# Changing a nanobody against a Spirochaeta lutea protein

The target is the DUF4351 domain-containing protein from Spirochaeta lutea.

Target sequence: MRAEGYNSESRKVLEDSAMGFISTPERIGLRRGLKEGMERGIEKGIEKGIEQGITRGQLVAEQAILIRLLEHKFSLSEEEKAFIRSVENTQALERALDMFVDATDKAQVLEVLESPGQNR

Starting nanobody, numbered sequentially along the chain: EVQLQESGGGLVQAGGSLRLSCAASGRTSSIYYMGWFRQAPGKEREFVAEIFLGTGNTYYADSVKGRFTISRDNAKNTVYLQMNSLKPEDTAVYYCAARGLGRREYPYWGQGTQVTVSS

A model of the two together, with the target as the first chain:
Amino acid sequence: MRAEGYNSESRKVLEDSAMGFISTPERIGLRRGLKEGMERGIEKGIEKGIEQGITRGQLVAEQAILIRLLEHKFSLSEEEKAFIRSVENTQALERALDMFVDATDKAQVLEVLESPGQNR
Amino acid sequence: EVQLQESGGGLVQAGGSLRLSCAASGRTSSIYYMGWFRQAPGKEREFVAEIFLGTGNTYYADSVKGRFTISRDNAKNTVYLQMNSLKPEDTAVYYCAARGLGRREYPYWGQGTQVTVSS
């Protein structure tokens, strides 16, 4: 940088000068708007985090319950357990849990987890 | 680790029938689906039929629905493709394929068997 009049300190002075044109009422309103925006952002962030945590917890619980039920009634291989833990579709897990009640073979339950796909 | 051996291909007149077989060996406990694909010269490999070995539920391409039937004999680790009302358009190399759970693509394939339908 050979231009002595144009550096980061000169840029800061220009930015501070531009801020000086904002009147006291305008600065109060800007500060209030930033505060209110931050408060709303934090509130929405907490609500979203709780919602995501509940969804993830439900997913993990349904996987574990299904594994426990199938292991008790039919026995599962490690490959089958890993497959169930990889299922991220809670609706498929819930359908599988419903199917478990009437299932006479674990294959009936496992097929439900592979979902409706007609993508052949 | 899983080997697939097709048989039953050959030459047949249009309107005729042919039955293909595919025997699976090796680590067959990791196989949950078996199916058939075909590839005509100069064309992409296309799905024909698939069966879920646990329930026997079957799935077919529209082009073969009503004419082809996939079936299984789990005791022999074998699936069959009964092909009826064959057309010259069915001429292709037919491949047996097998897959496990969770994956929609087939990792295991046979060498293929030629089916030729003459007019």
């Amino acid at each position: 940088m050979r231009a002595e009049g144009y550096n980061s300190e000169s840029r800061k002075v220009l930015e501070d000068s531009a801020m000086g044109f904002i009147s006291t009422p305008e600065r109060i309103g800007l500060r209030r708007g930033l505060k209110e925006g931050m408060e709303r952002g934090i509130e929405k962030g907490i609500e979203k985090g709780i919602e995501q945590g509940i969804t993830r917890g439900q997913l993990v619980a349904e996987q574990a319950i299904l594994i426990r039920l199938l292991e008790h009634k039919f026995s599962l291989s490690e490959e089958e357990k890993a497959f169930i833990r990889s299922v991220e579709n809670t609706q498929a897990l819930e359908r599988a849990l419903d199917m478990f009640v009437d299932a006479t073979d674990k294959a009936q339950v496992l097929e439900v987890l592979e979902s409706p796909g007609q993508n052949r | 680790e899983v080997q697939l051996q097709e048989s039953g291909g050959g030459l047949v007149q249009a309107g005729g029938s042919l039955r293909l077989s595919c025997a699976a060996s090796g680590r067959t406990s990791s196989i949950y689906y078996m199916g058939w694909f075909r590839q005509a010269p100069g064309k992409e490999r296309e799905f024909v039929a698939e069966i879920f070995l646990g329930t026997g539920n079957t799935y077919y391409a529209d082009s073969v629905k009503g004419r082809f039937t996939i079936s299984r004999d789990n005791a022999k680790n074998t699936v069959y493709l009964q092909m009826n009302s064959l057309k010259p358009e069915d001429t292709a190399v037919y491949y047996c394929a097998a897959r496990g759970l969770g994956r929609r693509e087939y990792p295991y394939w046979g060498q293929g068997t030629q089916v030729t339908v003459s007019s």

All structures and binding effects here are computed predictions, not experimental measurements.

## Step 1: S30G/T55S

In the binder, Ser30 (CDR1) grazes target Glu79, while Thr55 (CDR2) rests against target Ala107, Gln108 and Glu111, hydrogen-bonding to the last. Does S30G/T55S improve binding?

Result: No, predicted binding is worse, so the starting design remains the current lead. No reliable pose emerges. Losing threonine's methyl group may loosen the packing, though either change could be responsible.

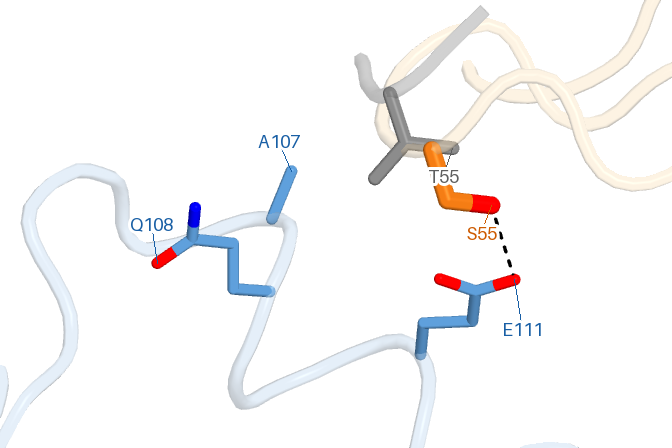
T55S beside target Ala107, Gln108 and Glu111, with the old side chain gray, the new one orange and target residues blue. Here and below, any dashes link polar atoms that lie close in one sampled model; only those that persist from model to model count as bonds in the text.

## Step 2: F52N/T55Q

Binder Phe52 (CDR2) lies against target Ala107 and Glu111, which binder Thr55 also touches. With F52N/T55Q, would the complex be more or less stable?

Result: Much less stable, the prediction says, and the pair is dropped. The binder cannot be placed with confidence. Asparagine may fail to replace the ring's broad surface, and glutamine may overshoot threonine's short hydrogen bond.

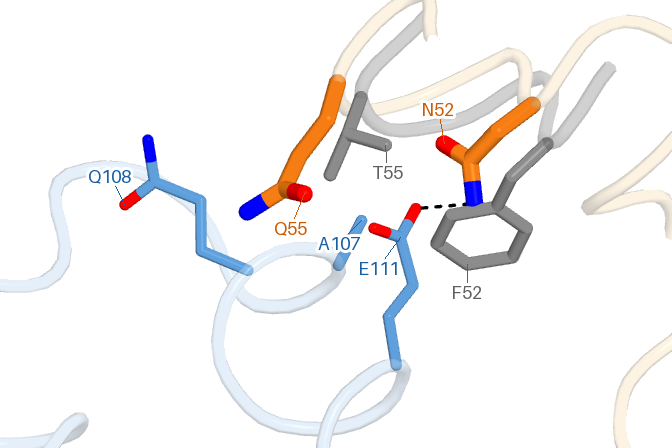
F52N/T55Q with target Ala107, Gln108 and Glu111.

## Step 3: Y59F/R104S

Binder Tyr59 (CDR2) hydrogen-bonds to target Glu111, and binder Arg104 (CDR3) brushes target Ser115 and Asn119. Does Y59F/R104S make this a weaker binder?

Result: Not weaker, just about equivalent in the prediction, and the current lead stays. Phe59 has no lasting target contact, while Ser104 meets target Gln118. The tyrosine's hydrogen bond seems dispensable here, unless the new contact offsets its loss.

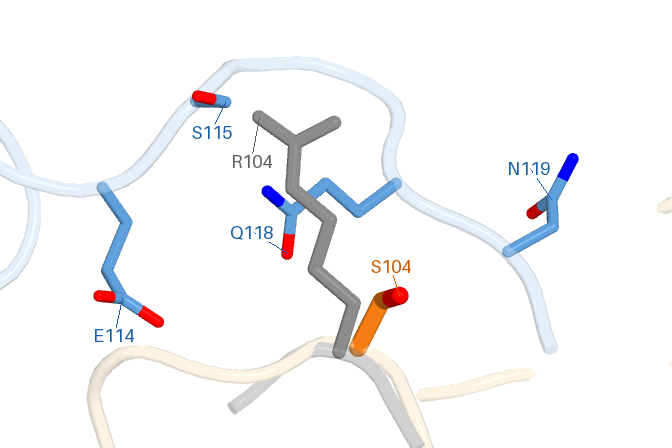
R104S with target Glu114, Ser115, Gln118 and Asn119.

## Step 4: G54R/L101M

Binder Gly54 (CDR2) just reaches target Ala107, and binder Leu101 (CDR3) sits against target Phe83. Is G54R/L101M favourable or unfavourable for binding?

Result: Strongly unfavourable, as modelled, so neither change is kept. The pose is uncertain. Arginine may crowd a spot that suits glycine, and flexible methionine may fit the target's ring less snugly than branched leucine.

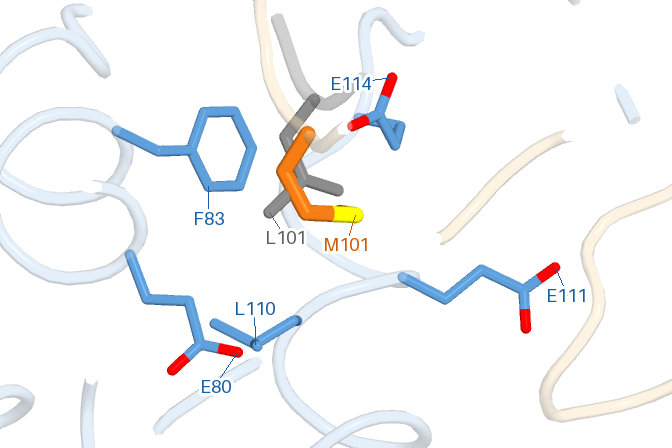
L101M with target Phe83, Leu110, Glu111 and Glu114.

## Step 5: S30G/F52R

Binder Ser30 lightly touches target Glu79, while binder Phe52 covers target Ala107 and Glu111. Does S30G/F52R bring stronger binding than the current lead's?

Result: No; predicted binding roughly matches, and the pair is not adopted. Arg52 lies along target Glu111 and Glu114 and hydrogen-bonds to their backbone and that of Ser115. The binder shifts, moving its Tyr32 packing from target Glu80 to Ala107, Leu110 and Glu111. Target Glu111 loses packing from binder Thr55 and a hydrogen bond from binder Asn57, so gains and losses may cancel.

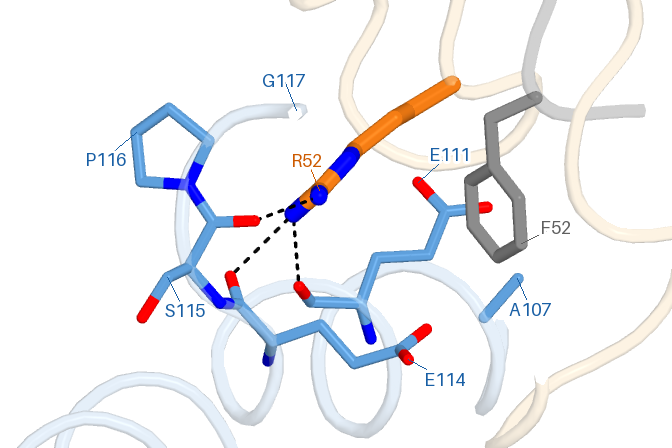
F52R with target Ala107, Glu111, Glu114 and Ser115.

## Step 6: Y33V/N57V

Binder Tyr33 (CDR1) touches and hydrogen-bonds to target Glu114, and binder Asn57 (CDR2) does the same with target Glu111. Before Y33V/N57V goes on an order sheet, does it hurt binding?

Result: No, it greatly helps predicted binding, and this design becomes the current lead. Val33 has no persistent target contact, and Val57 only skims target Gln118. The pose moves, setting binder Tyr32 against target Ala107, Leu110 and Glu111. Binder Phe47 leaves target Arg120, binder Phe52 leaves target Ala107, and binder Tyr59 loses its bond to target Glu111.

The valines' own contacts do not explain the gain. Removing one or both polar side chains may let the loops settle better on the target helix.

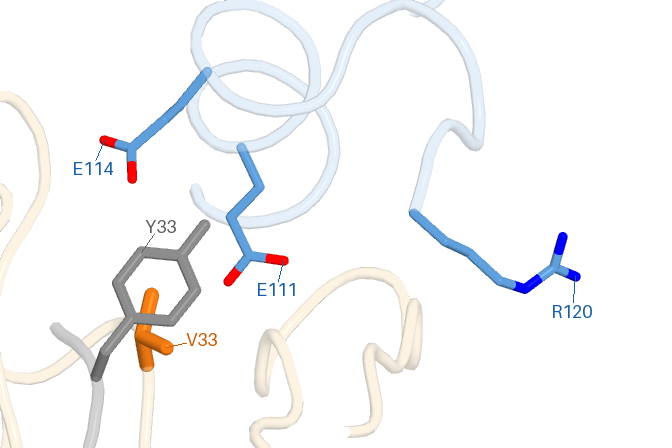
Y33V with target Glu111, Glu114 and Arg120.

## Step 7: T55L/R99Y

Binder Thr55 now touches target Gln108 and holds Glu111 through side-chain and backbone hydrogen bonds. Binder Arg99 (CDR3) forms a salt bridge with target Glu114. Does T55L/R99Y improve binding?

Result: No, it makes predicted binding far worse and is discarded. There is no dependable pose, but leucine lacks a hydroxyl and tyrosine lacks a positive charge, so both glutamates plausibly lose a partner.

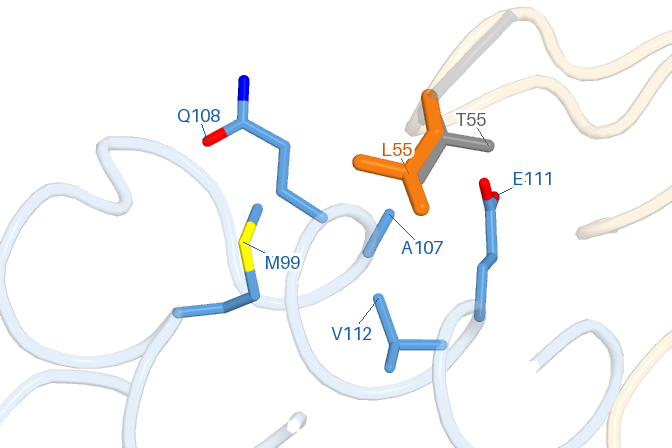
T55L laid onto the earlier design's pose, near target Ala107, Gln108 and Glu111.

## Step 8: F52N/R99K

Binder Phe52 now spans target Glu111, Glu114 and Ser115, and binder Arg99 pairs with that same Glu114. Would F52N/R99K make the complex more or less stable?

Result: Far less stable by prediction, so the current lead stands. The binder's placement is unresolved. Lysine keeps the charge but lacks arginine's forked hydrogen-bonding tip, and asparagine gives up the ring; either loss could matter.

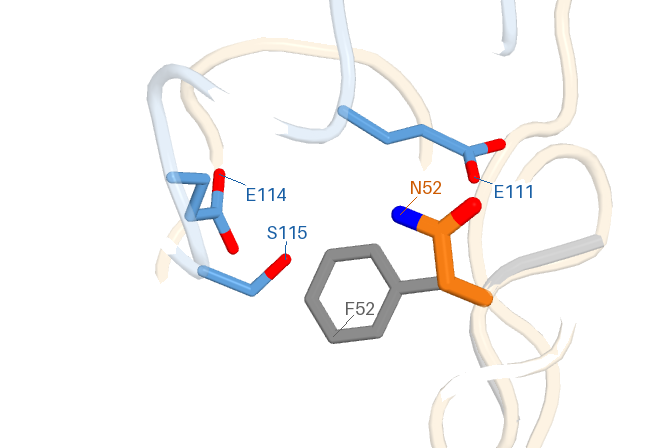
F52N laid onto the earlier design's pose, with target Glu111, Glu114 and Ser115.

## Step 9: Y59D/G102F

Binder Tyr59 leans on target Arg120, and binder Gly102 (CDR3) makes a backbone hydrogen bond to target Glu114. Might Y59D/G102F make the nanobody a weaker binder?

Result: Yes, it is predicted to be much weaker, and the pair is set aside. In a shifted pose, Asp59 forms a salt bridge with target Arg120, and Phe102 meets target Glu79 and Phe83. The backbone bond from position 102 is gone, which suggests that new contacts need not repay a disturbed fit.

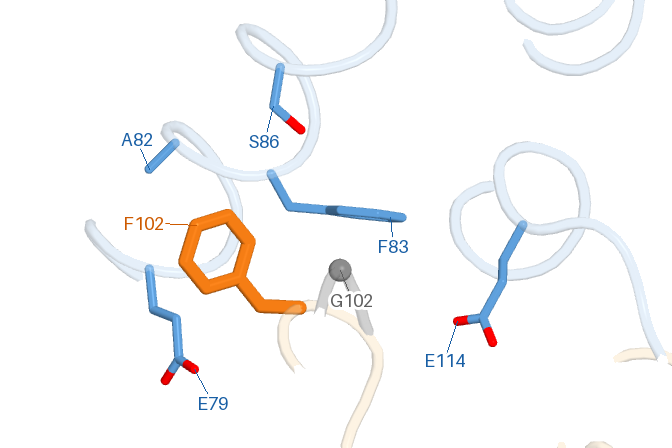
G102F with target Glu79, Phe83 and Glu114.

## Step 10: Y59H/R99K

Binder Tyr59 contacts target Arg120, while binder Arg99 offers a positive charge to target Glu114. Is Y59H/R99K favourable or unfavourable for binding?

Result: Unfavourable in the prediction, and it is not carried forward. His59 keeps no regular contact. Lys99 loses the salt bridge and sits near target Arg120, where like charges may repel. A positive charge alone appears insufficient, although the histidine may share the blame.

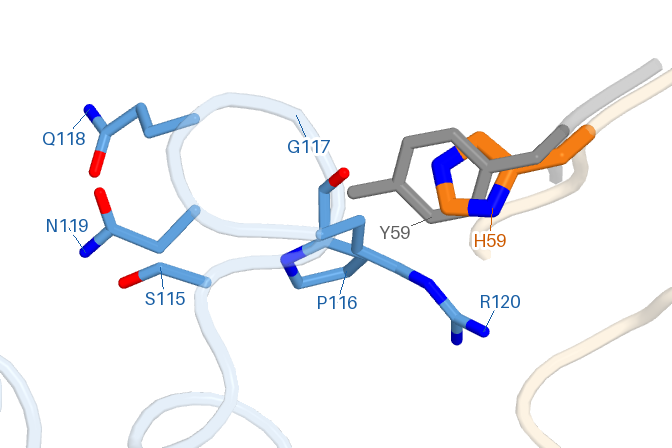
Y59H with the target stretch from Ser115 to Arg120.

## Step 11: F52N/V57N

Binder Phe52 rests on target Glu111, Glu114 and Ser115. Binder Val57, here returning to its starting identity, grazes target Gln118. Does F52N/V57N give stronger binding than the current lead?

Result: No, computed binding weakens sharply, and the current lead stays. Both asparagines touch target Glu111, with Asn57 hydrogen-bonding to it again. As the pose shifts, binder Thr55 gains target Ala107 and binder Leu101 gains target Glu80, but binder Tyr32 leaves target Ala107, Leu110 and Glu111. This undoes the packing gained in step 6, supporting the idea that it matters.

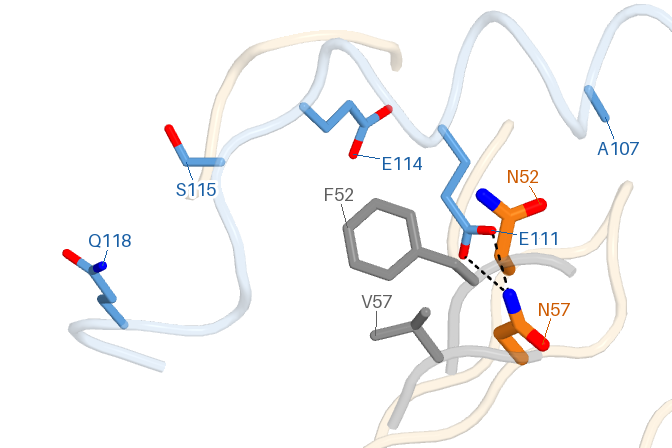
F52N/V57N with target Glu111, Glu114, Ser115 and Gln118.

## Step 12: G54F/G102P

Binder Gly54 and Gly102 make backbone hydrogen bonds to target Glu111 and Glu114, respectively. Before ordering G54F/G102P, should we expect it to hurt binding?

Result: Yes, predicted binding suffers badly, and both glycines stay. No trustworthy pose is found. Proline has no backbone amide hydrogen to donate to a glutamate, and phenylalanine may obstruct the close approach of CDR2.

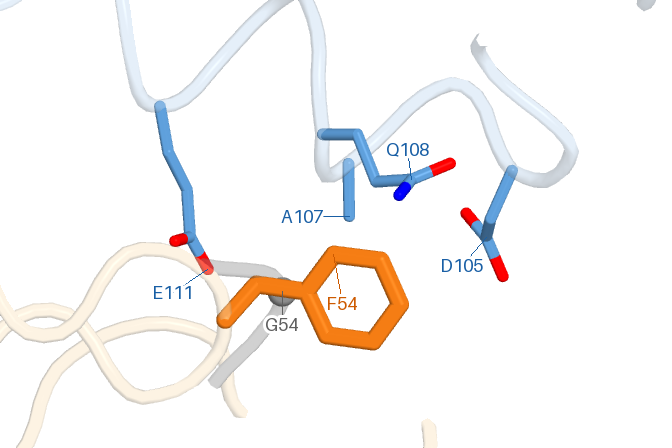
G54F with target Asp105, Ala107, Gln108 and Glu111.

## Step 13: Y32L/F52K

Binder Tyr32 (CDR1) hydrogen-bonds to target Glu80 and covers Ala107, Leu110 and Glu111. Binder Phe52 covers target Glu111, Glu114 and Ser115. Does Y32L/F52K improve binding?

Result: No, modelled binding is far worse, and the pair is dropped. The arrangement is too uncertain to read. Losing two rings and the tyrosine hydroxyl probably costs more than lysine could recover from the nearby acidic residues.

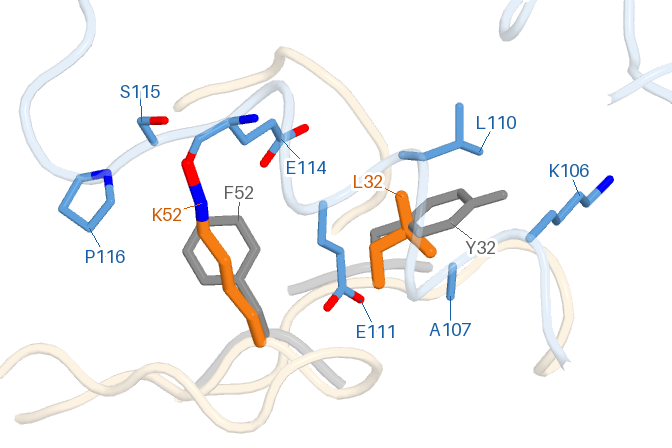
Y32L/F52K with target Ala107, Leu110, Glu111, Glu114 and Ser115.

## Step 14: Y59N/G102Y

Binder Tyr59 lies against target Arg120, and binder Gly102 bonds through its backbone to target Glu114. If Y59N/G102Y goes in, is the complex more or less stable?

Result: Much less stable, as computed, leaving the current lead in place. No clear pose results. Like the other replacements of Gly102, tyrosine may disrupt the backbone's approach to the glutamate, but its effect cannot be separated from that of Y59N.

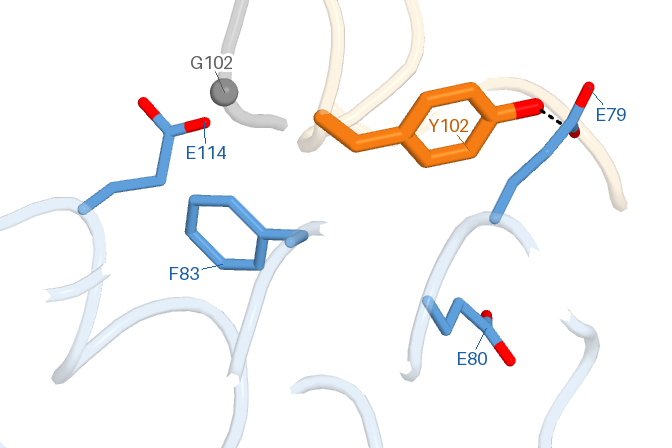
G102Y with target Glu79, Glu80, Phe83 and Glu114.

## Step 15: Y32K/L101Q

Binder Tyr32 links target Glu80 with Ala107, Leu110 and Glu111. Binder Leu101 nestles among target Phe83, Leu110, Glu111 and Glu114. Does Y32K/L101Q make a weaker binder?

Result: Yes, a far weaker one by prediction, so neither change survives. The new contacts cannot be assigned reliably. Both replacements have polar tips, which probably suit the nonpolar patch around target Phe83 and Leu110 poorly.

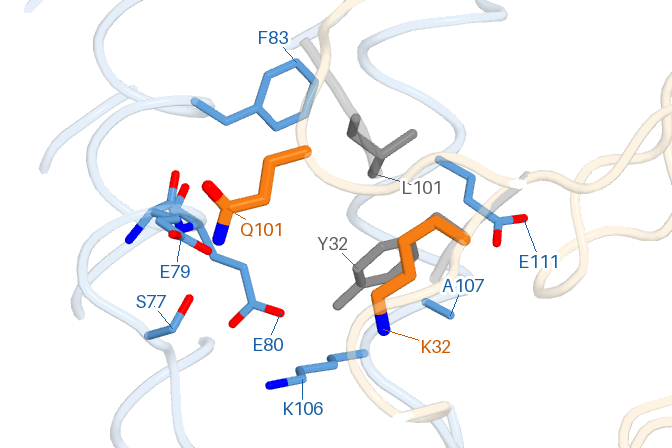
Y32K/L101Q laid onto the earlier design's pose, with target Glu80, Phe83, Ala107 and Glu111.

## Step 16: G54S/L101F

Binder Gly54 has a backbone bond to target Glu111, and binder Leu101 fits between target Phe83, Leu110, Glu111 and Glu114. Is G54S/L101F favourable or unfavourable for binding?

Result: Strongly unfavourable in the prediction, and it is discarded. The pose remains doubtful. Phenylalanine is hydrophobic but may be the wrong shape for leucine's place, and even serine may be too much at position 54.

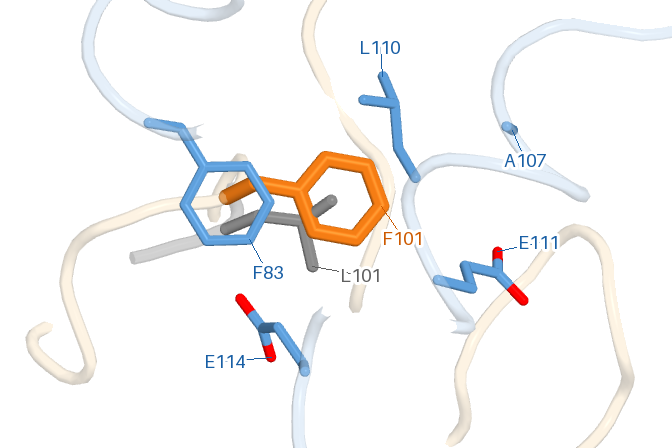
L101F with target Phe83, Leu110, Glu111 and Glu114.

## Step 17: G54Q/G102R

Binder Gly54 and Gly102 hold target Glu111 and Glu114 through backbone hydrogen bonds. Does G54Q/G102R bring stronger binding than the current lead's?

Result: No, predicted binding weakens greatly, and the glycines are retained. No convincing pose appears. Arginine's charge complements an acidic surface, but room or backbone flexibility seems to matter more at one or both sites.

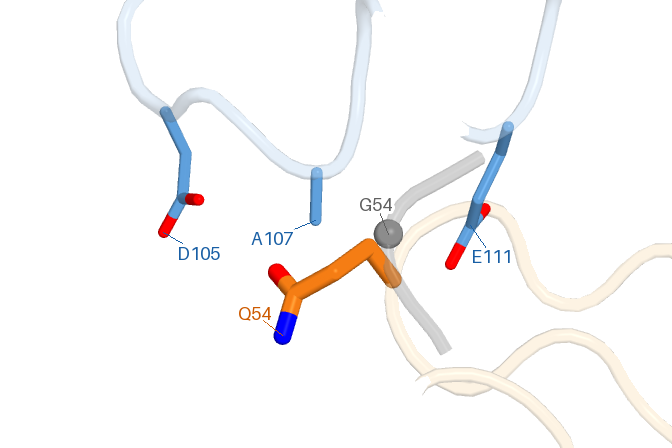
G54Q with target Asp105, Ala107 and Glu111.

## Step 18: S30G/F52Y

Binder Ser30 now has no consistent target contact, while binder Phe52 lies across target Glu111, Glu114 and Ser115. Before S30G/F52Y is ordered, does it hurt binding?

Result: No, it helps predicted binding, and this design becomes the current lead. Tyr52 keeps the ring's contacts and adds a hydrogen bond to target Glu114. Binder Tyr59 gains one to target Ser115, and Gly30 brushes target Glu80. Adding a hydroxyl without sacrificing packing is a plausible explanation, though neither change is tested alone.

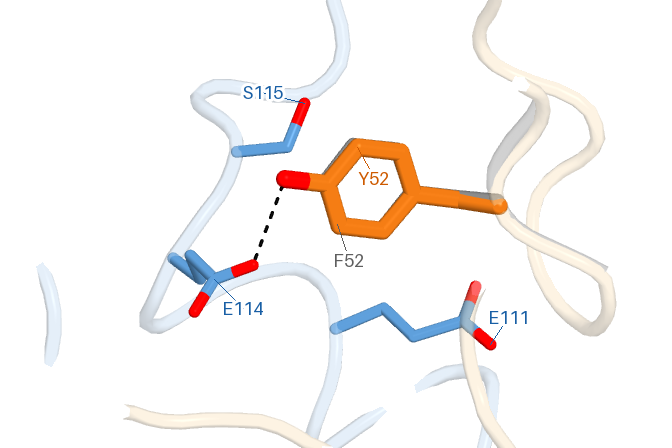
F52Y with target Glu111, Glu114 and Ser115.

## The final design: S30G/Y33V/F52Y/N57V

The best design overall combines steps 6 and 18. It is predicted to bind far better than the starting nanobody, with moderate confidence in the modelled interface.

Final sequence: EVQLQESGGGLVQAGGSLRLSCAASGRTSGIYVMGWFRQAPGKEREFVAEIYLGTGVTYYADSVKGRFTISRDNAKNTVYLQMNSLKPEDTAVYYCAARGLGRREYPYWGQGTQVTVSS

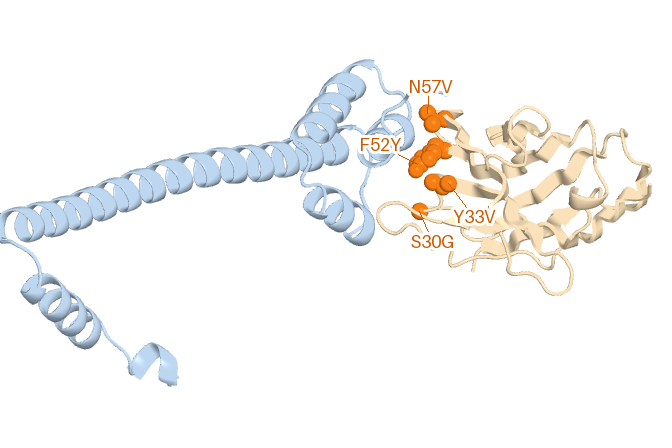
The whole final complex, with the target pale blue, the binder pale orange and side chains that differ from the start as orange spheres.

## What this target wants from a binder

The predictions favour a binder that surrounds target Glu111 and Glu114 with hydrogen-bond donors and covers the neighbouring nonpolar patch. Because the changes come in pairs, preferences at single positions are inferences.

Target Glu111 is held by backbone hydrogen bonds from binder Leu53, Gly54 and Thr55, plus the threonine hydroxyl. Target Glu114 takes a salt bridge from binder Arg99, hydrogen bonds from Tyr52 and the Gly102 backbone, and packing from Arg104. The favoured binder residues are therefore glycine at 54 and 102, threonine at 55, arginine at 99 and an aromatic ring at 52, preferably tyrosine. Arginine at 52 is tolerated in the starting design alongside S30G.

The patch formed by target Phe83, Ala107 and Leu110 suits binder Leu101 and Tyr32, which also hydrogen-bonds to target Glu80. At binder positions 33 and 57, a pair of valines is favoured over the original polar residues, apparently through a better overall fit. Binder Tyr59 adds a bond to target Ser115 at the edge.

The predictions argue against adding side chains at binder positions 54 and 102, placing asparagine at 52, or replacing Tyr32 and Leu101 with flexible polar residues. Even mild-looking changes such as T55S, R99K and L101M appear only in designs with weaker predicted binding.